# Substitutions in a nanobody against a Symmachiella FeoA domain protein

The target was a FeoA domain protein from Symmachiella.

Target sequence: MIPLQLLNAGETADIAMIGGETSLVTRLNEMGFREGEVVHMVRSGEPCIVAVGNHRLTFRGNETAHIFVNLLSHPPHPSATVTGARED

Starting nanobody, numbered sequentially: QVQLVESGGGLAKPGGSLRLSCVATGTIFRILLMGWYRQAPGKDRELVAEIFINGTTNYADSVKGRFTISRDDAKNAVYLQMSDLKSEDTAVYYCNIWEEIYRGGRPTPEQYWGQGTRVTVSS

Backbone model:
């Protein structure tokens, strides 16, 4: 799992969690950014452009949303592997 | 039970420097993101700087070129070197981290905040 901003251009991932102020989280949900949704990194960097469905959203570094994702596409597609020094 | 211990705040003159430190204590496996936020009286809390697990940094426009964030993963620490301080930098500064933990075998991000350290810039 990684912060959304660490996706490279062309990668896809699923949203694991969205944190931040309730109003900001609600706005992101309305644009299709929800847990379990697939996102695509269109342009990495500052700002970055991310796509979900038919929406494109620009993220800049001064925004307070924290979006965590699980990478889905990387050549070859990585299998999720749990390697934990800490578990619940 | 991760706990954040902040230090390095205090009084500075305009143009001066301060270095903030934050050390995360407890059993820690993977810190995805570390950062500093600030809140001035009567204002909303705002991001100052953050540093990702891969070393990529992000700064608020108001501090670019003046502040430098760094992390020391051996110590589970994040630092903010503040230079060319201005009166508008007066605020309580909060350390923040996101740790990857496992709940029922699933990776889950967990957020932790420090209690804040006050920085006052005045002549």
């Amino acid at each position: 799992m990684i912060p959304l901003q660490l996706l490279n251009a062309g990668e896809t991932a699923d949203i694991a969690m969205i944190g931040g102020e309730t109003s900001l989280v609600t706005r992101l949900n309305e644009m299709g950014f929800r847990e379990g949704e697939v996102v695509h990194m269109v342009r990495s960097g500052e700002p970055c452009i991310v796509a979900v469905g038919n929406h494109r959203l620009t993220f800049r570094g001064n925004e307070t949303a924290h979006i965590f994702v699980n990478l889905l596409s990387h050549p070859p597609h990585p299998s999720a592997t749990v390697t934990g020094a800490r578990e619940d | 039970q991760v706990q954040l211990v902040e230090s390095g705040g205090g009084l500075a003159k305009p143009g001066g420097s301060l270095r903030l430190s934050c050390v995360a204590t407890g059993t820690i496996f993977r810190i995805l993101l570390m950062g500093w936020y600030r809140q001035a009286p009567g204002k909303d809390r705002e991001l100052v700087a953050e540093i990702f697990i891969n070393g990529t940094t992000n700064y608020a426009d108001s501090v670019k070129g003046r502040f430098t964030i760094s992390r020391d993963d051996a110590k589970n620490a994040v630092y903010l070197q503040m230079s060319d301080l201005k009166s508008e930098d007066t605020a309580v500064y909060y350390c923040n981290i996101w740790e990857e933990i496992y709940r029922g075998g699933r990776p889950t991000p967990e957020q932790y905040w420090g209690q804040g350290t006050r920085v006052t810039v005045s002549s």

All structures and outcomes here were computational predictions, and none was measured at the bench.

## F52L, T56K and P109A

In the binder's CDR2, Phe52 lay against target Pro3, Gln5 and Leu6, while Thr56 only grazed Leu6. In CDR3, Pro109 rested on target Met1, Met17 and Phe68. The mutant was far superior by the score and became the reference.

Leu52 kept the same partners, Lys56 packed against target Gln5 and Leu6, and Ala109 retained only Phe68. Binder Leu33 reached target Ala65, and binder Glu50 and Asn58 gained hydrogen bonds to His66 and Gln5, respectively. The smaller leucine may have let CDR2 settle closer, although no substitution was tested alone.

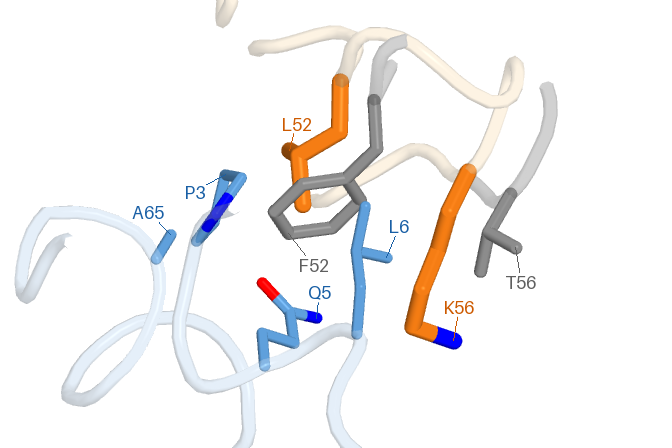
F52L and T56K by target Pro3, Gln5 and Leu6, with old side chains gray, new ones orange and target residues blue. Only one of the repeated predictions is pictured each time, with dashes for its possible hydrogen bonds; the text counts only contacts that most of the models share.

## T27R, W98Y and E100I

Thr27 in CDR1 had no stable partner. In CDR3, Trp98 covered target Met17, Gly19 and Phe68, and Glu100 packed against target Met1 and hydrogen-bonded to its backbone. The predicted loss was large, and the binder could not be placed reliably. Shrinking the aromatic ring or removing the hydrogen-bonding side chain could each have contributed.

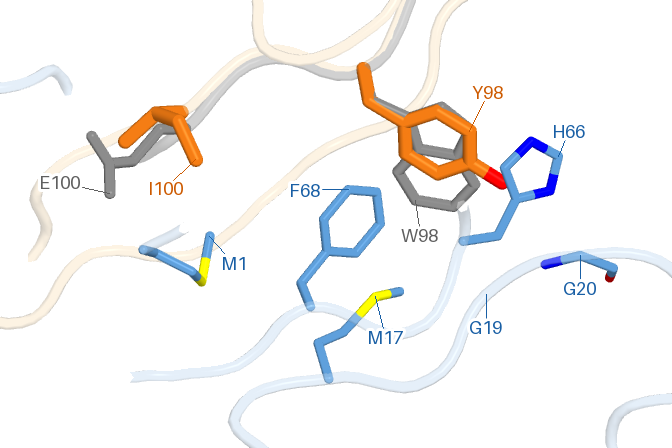
W98Y and E100I, overlaid on the reference pose, near target Met1, Met17 and Phe68.

## E50F, G105Q and E110D

Glu50 in CDR2 hydrogen-bonded to target His66, whereas Gly105 and Glu110 in CDR3 made no lasting contact. By the model, this mutant was much less likely to bind. No dependable pose emerged, but a bulky ring unable to keep the histidine bond was a plausible cause.

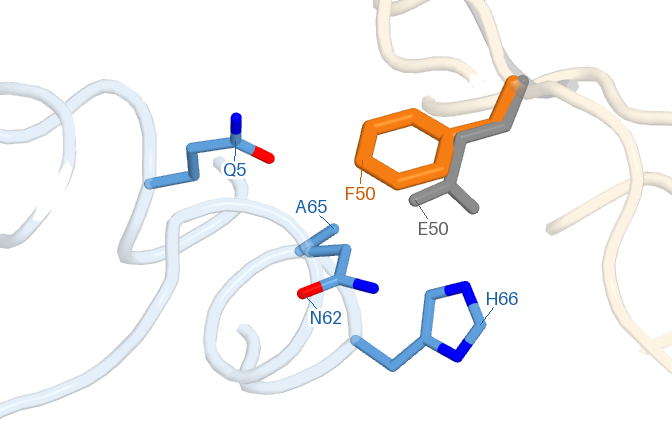
E50F, overlaid on the reference pose, near target Asn62, Ala65 and His66.

## T108V

Thr108 in CDR3 brushed target Met1 and Met17. Swapping its hydroxyl for a methyl left the score essentially level, and the reference stood. Valine grazed only Met1, while binder Leu33 shifted from target Ala65 to Phe68. The hydroxyl apparently contributed little.

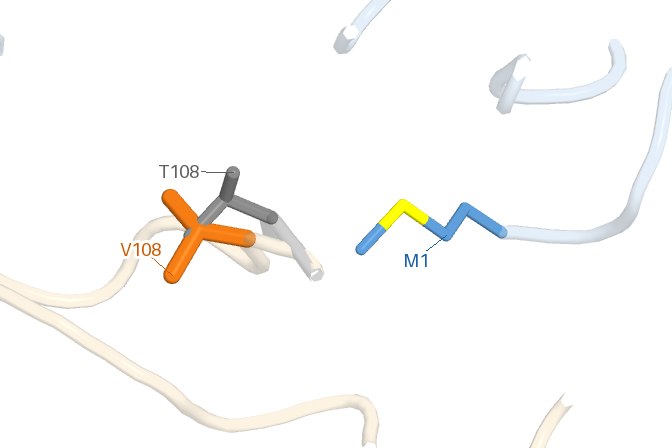
T108V beside target Met1, with the old binder overlaid on the new pose.

## F29Y, L52F and T108V

Phe29 in CDR1 had no regular partner, binder Leu52 sat on target Pro3, Gln5 and Leu6, and Thr108 skimmed Met1 and Met17. Together, the substitutions were predicted to destabilize the complex greatly.

Contacts at the three positions were unchanged. Binder Leu32 gained target Pro3, but Leu33 lost Ala65, and both Lys56 and Asn58 let go of Gln5. Since T108V alone had been neutral, suspicion fell on the restored Phe52 ring, which may have held its neighbours off the target.

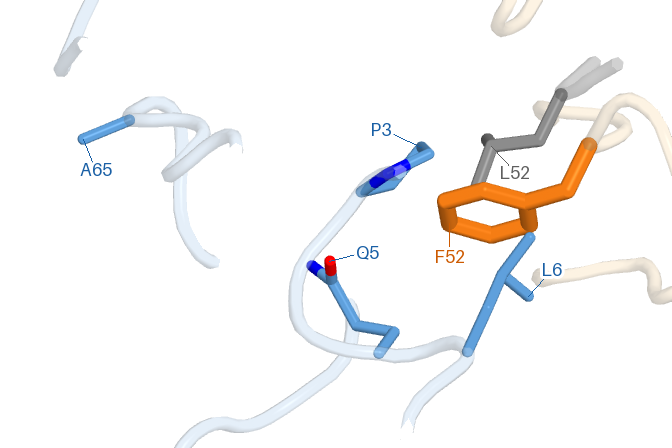
L52F among target Pro3, Gln5, Leu6 and Ala65.

## L52I, I53T and Y102N

In CDR2, Leu52 contacted target Pro3, Gln5 and Leu6, and Ile53 just reached Leu6. Tyr102 in CDR3 had no persistent contact. The mutant proved far inferior by the score and lacked a credible pose. Branching next to the backbone may have fitted poorly at position 52, though the two polar replacements could also have mattered.

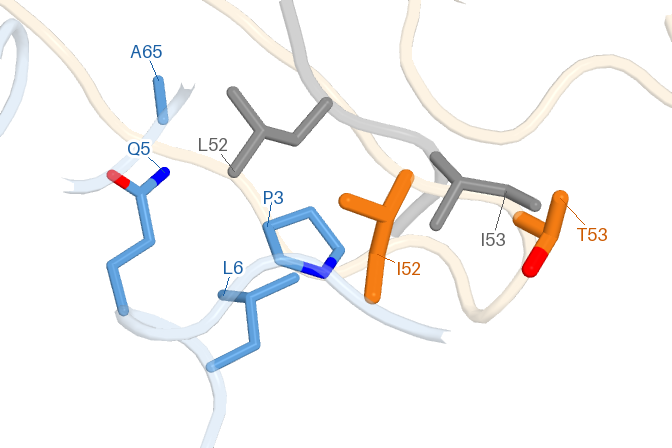
L52I and I53T near target Pro3, Gln5 and Leu6.

## K56S

Lys56 in CDR2 lay along target Gln5 and Leu6. Shortening it to serine brought no appreciable predicted gain or loss, so lysine stayed. Serine merely brushed Leu6, suggesting that the long side chain's packing and charge were dispensable.

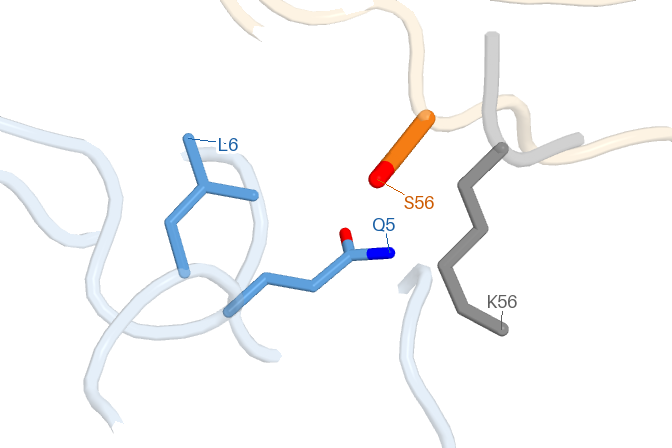
K56S beside target Gln5 and Leu6.

## L32K, N58P and P107T

Leu32 in CDR1 leaned on target Met1 and Phe68. Asn58 in CDR2 hydrogen-bonded to target Gln5 and touched Asn62, while Pro107 in CDR3 skimmed Met1, Ala16 and Asn70. A large predicted loss followed, with no trustworthy pose. A charge against a hydrophobic patch and a proline in place of a hydrogen-bonding residue were both likely liabilities.

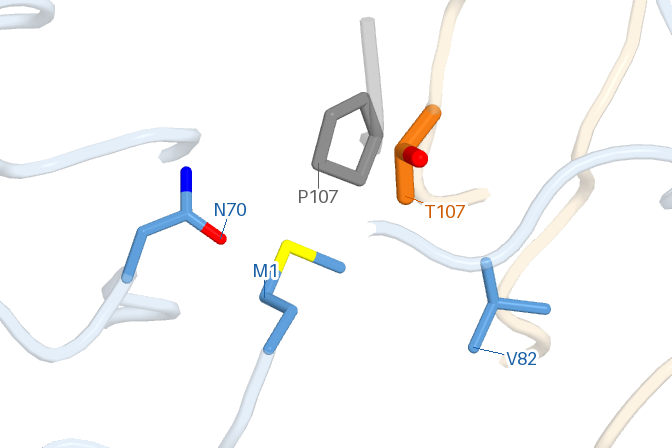
P107T, overlaid on the reference pose, near target Met1, Asn70 and Val82.

## I101W

Ile101 in CDR3 did not consistently touch the target. With tryptophan there, the nanobody was far less likely to bind, by the model, and its placement became uncertain. The contacts did not explain this, although the larger side chain might have altered the loop's shape.

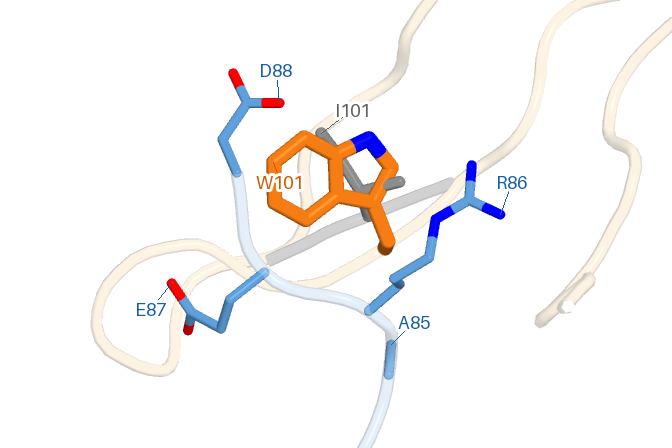
I101W, overlaid on the reference pose, near target Ala85 through Asp88.

## L32F, Y102L and E110Q

Binder Leu32 packed against target Met1 and Phe68, while Tyr102 and Glu110 had no settled partners. This combination was predicted to destabilize the complex severely, and it yielded no reliable pose. Phenylalanine may have been too bulky at position 32, but effects within CDR3 could not be excluded.

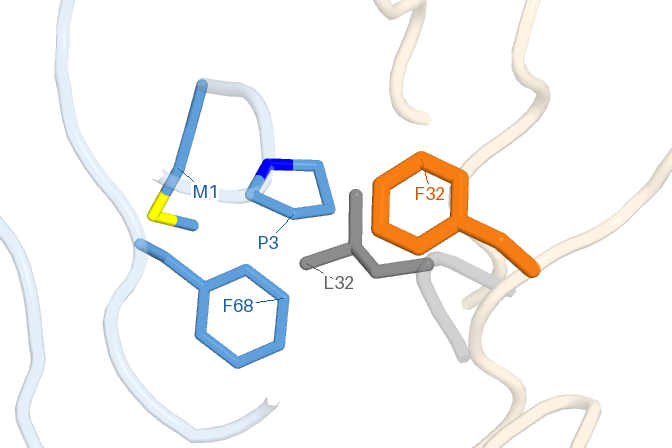
L32F beside target Met1, Pro3 and Phe68.

## L52T, G104D and G105D

Binder Leu52 covered target Pro3, Gln5 and Leu6, and neither CDR3 glycine held a contact. By the score, the result was far inferior, with the binding geometry unresolved. Threonine offered less hydrophobic surface, and adjacent aspartates may have strained a loop that relied on glycine's flexibility.

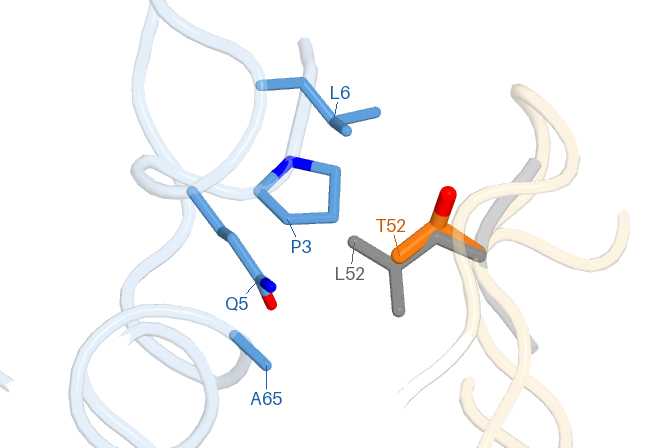
L52T, overlaid on the reference pose, near target Pro3, Gln5 and Leu6.

## L52W, Y102R and E110K

Of these binder residues, only Leu52 steadily engaged the target, at Pro3, Gln5 and Leu6. The mutant gave a large predicted loss.

Trp52 kept those partners. Arg102 paired its backbone with the target's C-terminal tail and formed a salt bridge to Glu87, while Lys110 bridged to Asp88 but sat near the like-charged Arg86. Despite further new contacts, binder Arg30 lost its hydrogen bond to target Met1, Leu33 lost Ala65, and Lys56 lost Gln5. The last two losses echoed the Phe52 mutant, suggesting a cost of bulk at position 52 that tail contacts could not repay.

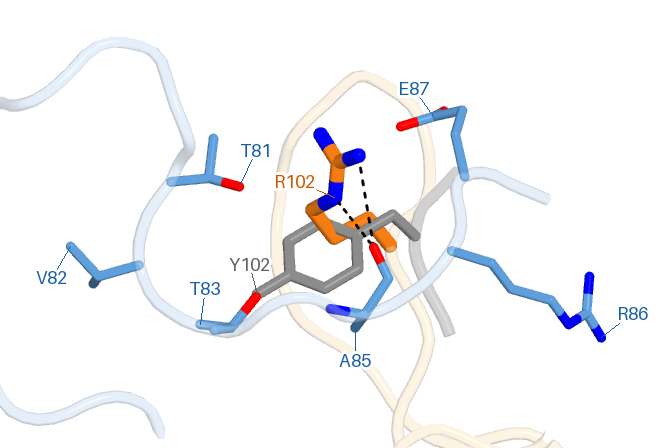
Y102R near target Ala85, Arg86 and Glu87.

## F29S, L52F and K56I

Binder Phe29 lacked a stable contact. Leu52 and Lys56 shared target Gln5 and Leu6, with Leu52 also reaching Pro3. The model rated binding much less likely and found no convincing pose. This fitted a penalty for an aromatic residue at position 52, without isolating it.

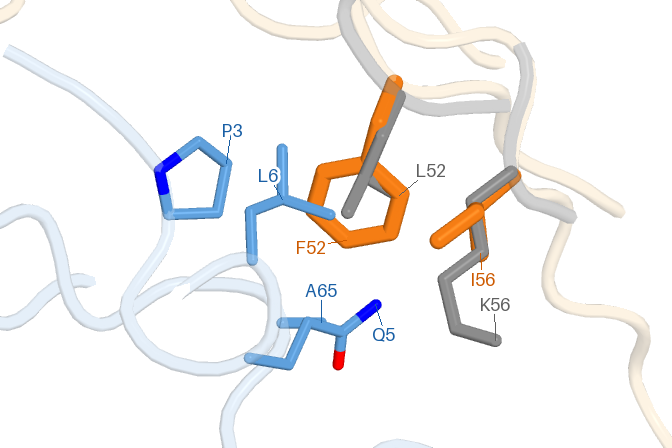
L52F and K56I beside target Pro3, Gln5 and Leu6.

## F29Y

This substitution added a hydroxyl to Phe29, which had no lasting target contact from its place in CDR1. The score hardly moved, and the reference was kept. Tyr29 found no partner either. With F29Y and T108V each neutral alone, L52F became the likeliest cause of the predicted loss when those three were combined.

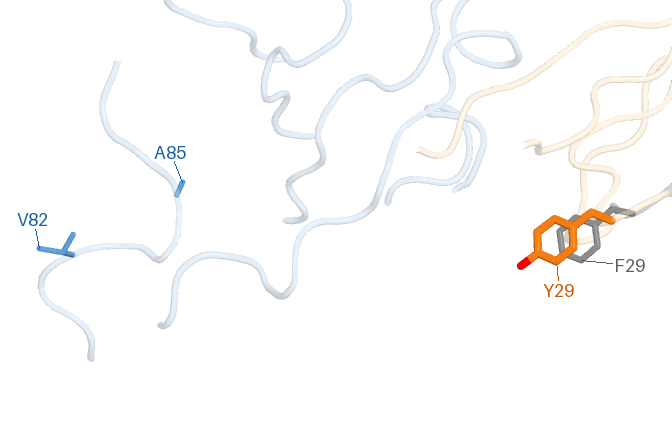
F29Y near target Val82 and Ala85.

## L33I, E99Q and A109P

Leu33 in CDR1 lay against target Ala65 and His66. In CDR3, Glu99 had no consistent partner and Ala109 touched target Phe68. The mutant delivered a clear predicted gain and became the reference.

Ile33 now packed against target Pro3 and Phe68, the restored Pro109 spanned Met1, Met17 and Phe68, and Gln99 remained unengaged. Fuller coverage of this hydrophobic patch probably helped, although the credit could not be divided.

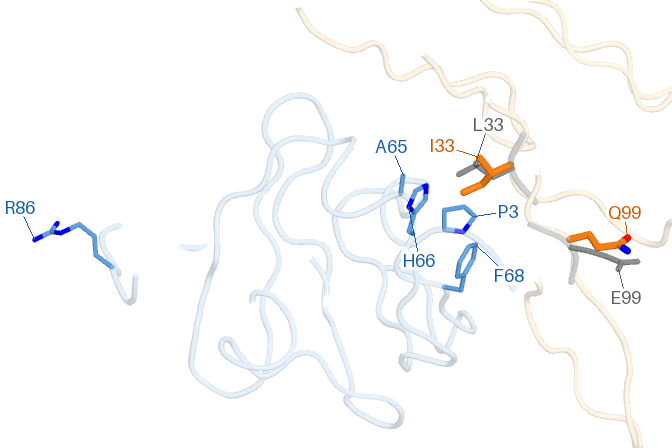
L33I and E99Q with target Pro3, Ala65, His66, Phe68 and Arg86.

## P109Y

Pro109 in CDR3 nestled against target Met1, Met17 and Phe68. Tyrosine there was far inferior by the score. It kept those partners and added Ala16, but binder Trp98 lost target Gly19. Proline's compact ring and constrained backbone seemed to suit the site better than a longer reach.

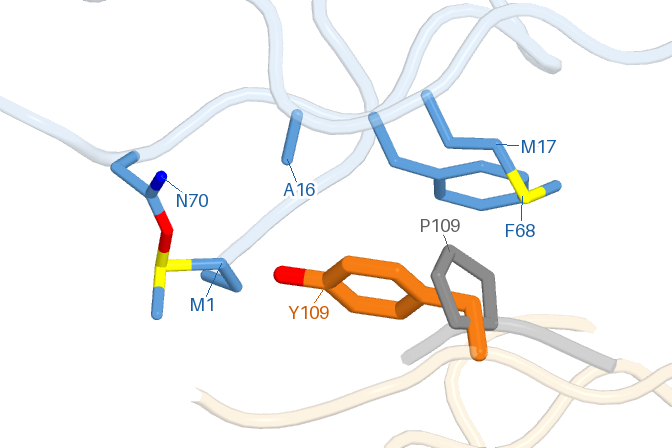
P109Y among target Met1, Ala16, Met17 and Phe68.

## T108R

Thr108 in CDR3 made only glancing contact with target Met1. Arginine was predicted to stabilize the complex, and this mutant took over as the reference. Arg108 formed a salt bridge with target Glu35. Its length and positive charge probably secured a partner unavailable to threonine or valine.

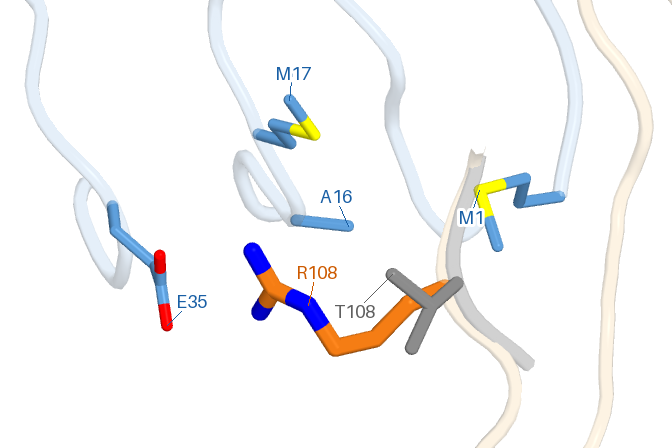
T108R with target Met1, Met17 and Glu35.

## I33D, L52T and K56F

Binder Ile33 rested on target Pro3 and Phe68, Leu52 on Pro3, Gln5 and Leu6, and Lys56 on Gln5 and Leu6. The predicted loss was large, and no pose could be trusted. Burying aspartate against hydrophobic residues was probably costly, as was trimming leucine to threonine, though neither was isolated.

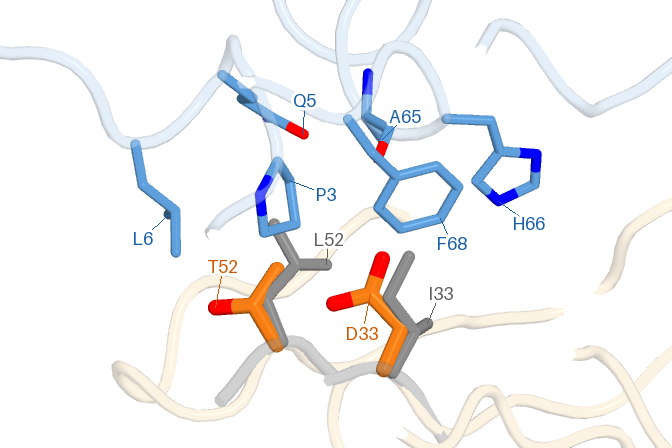
I33D and L52T, overlaid on the reference pose, near target Pro3, Leu6 and Phe68.

## F52L, T56K, L33I, E99Q and T108R together

The best design overall carried these five substitutions, with position 109 back at proline. It was far superior to the start by the score, and its interface was confidently predicted.

Final sequence: QVQLVESGGGLAKPGGSLRLSCVATGTIFRILIMGWYRQAPGKDRELVAEILINGKTNYADSVKGRFTISRDDAKNAVYLQMSDLKSEDTAVYYCNIWQEIYRGGRPRPEQYWGQGTRVTVSS

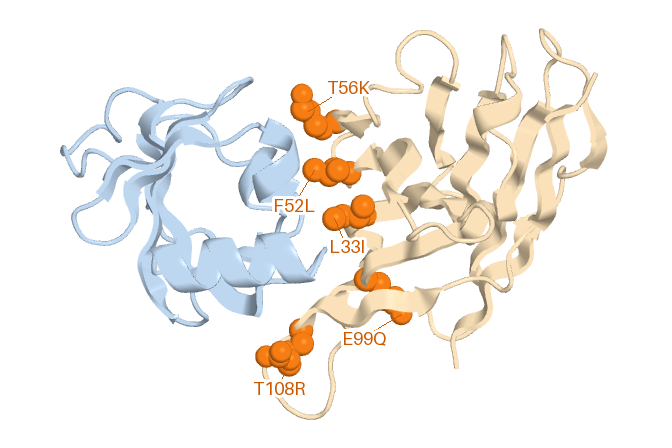
The final complex, with the target pale blue, the binder pale orange and side chains differing from the start as orange spheres.

The predictions favored close hydrophobic coverage of target Met1, Pro3, Leu6, Met17 and Phe68, supplied by aliphatic binder residues Leu32, Ile33 and Leu52, the broad ring of Trp98 and compact Pro109. Around that patch they favored polar links from binder to target: Arg30 and Glu100 to the Met1 backbone, Glu50 to His66, Asn58 to Gln5, and a long, positive side chain at 108 to Glu35. Binder position 56 tolerated serine, and position 29 tyrosine.

They disfavored tyrosine at binder position 109, tryptophan at 101 and, on evidence from combined substitutions, aromatic or β-branched residues at 52 and charges at 32 or 33. Extra contacts with the target's tail did not rescue a mutant, and the preferred binder paired a snug hydrophobic centre with well-matched polar partners at its rim.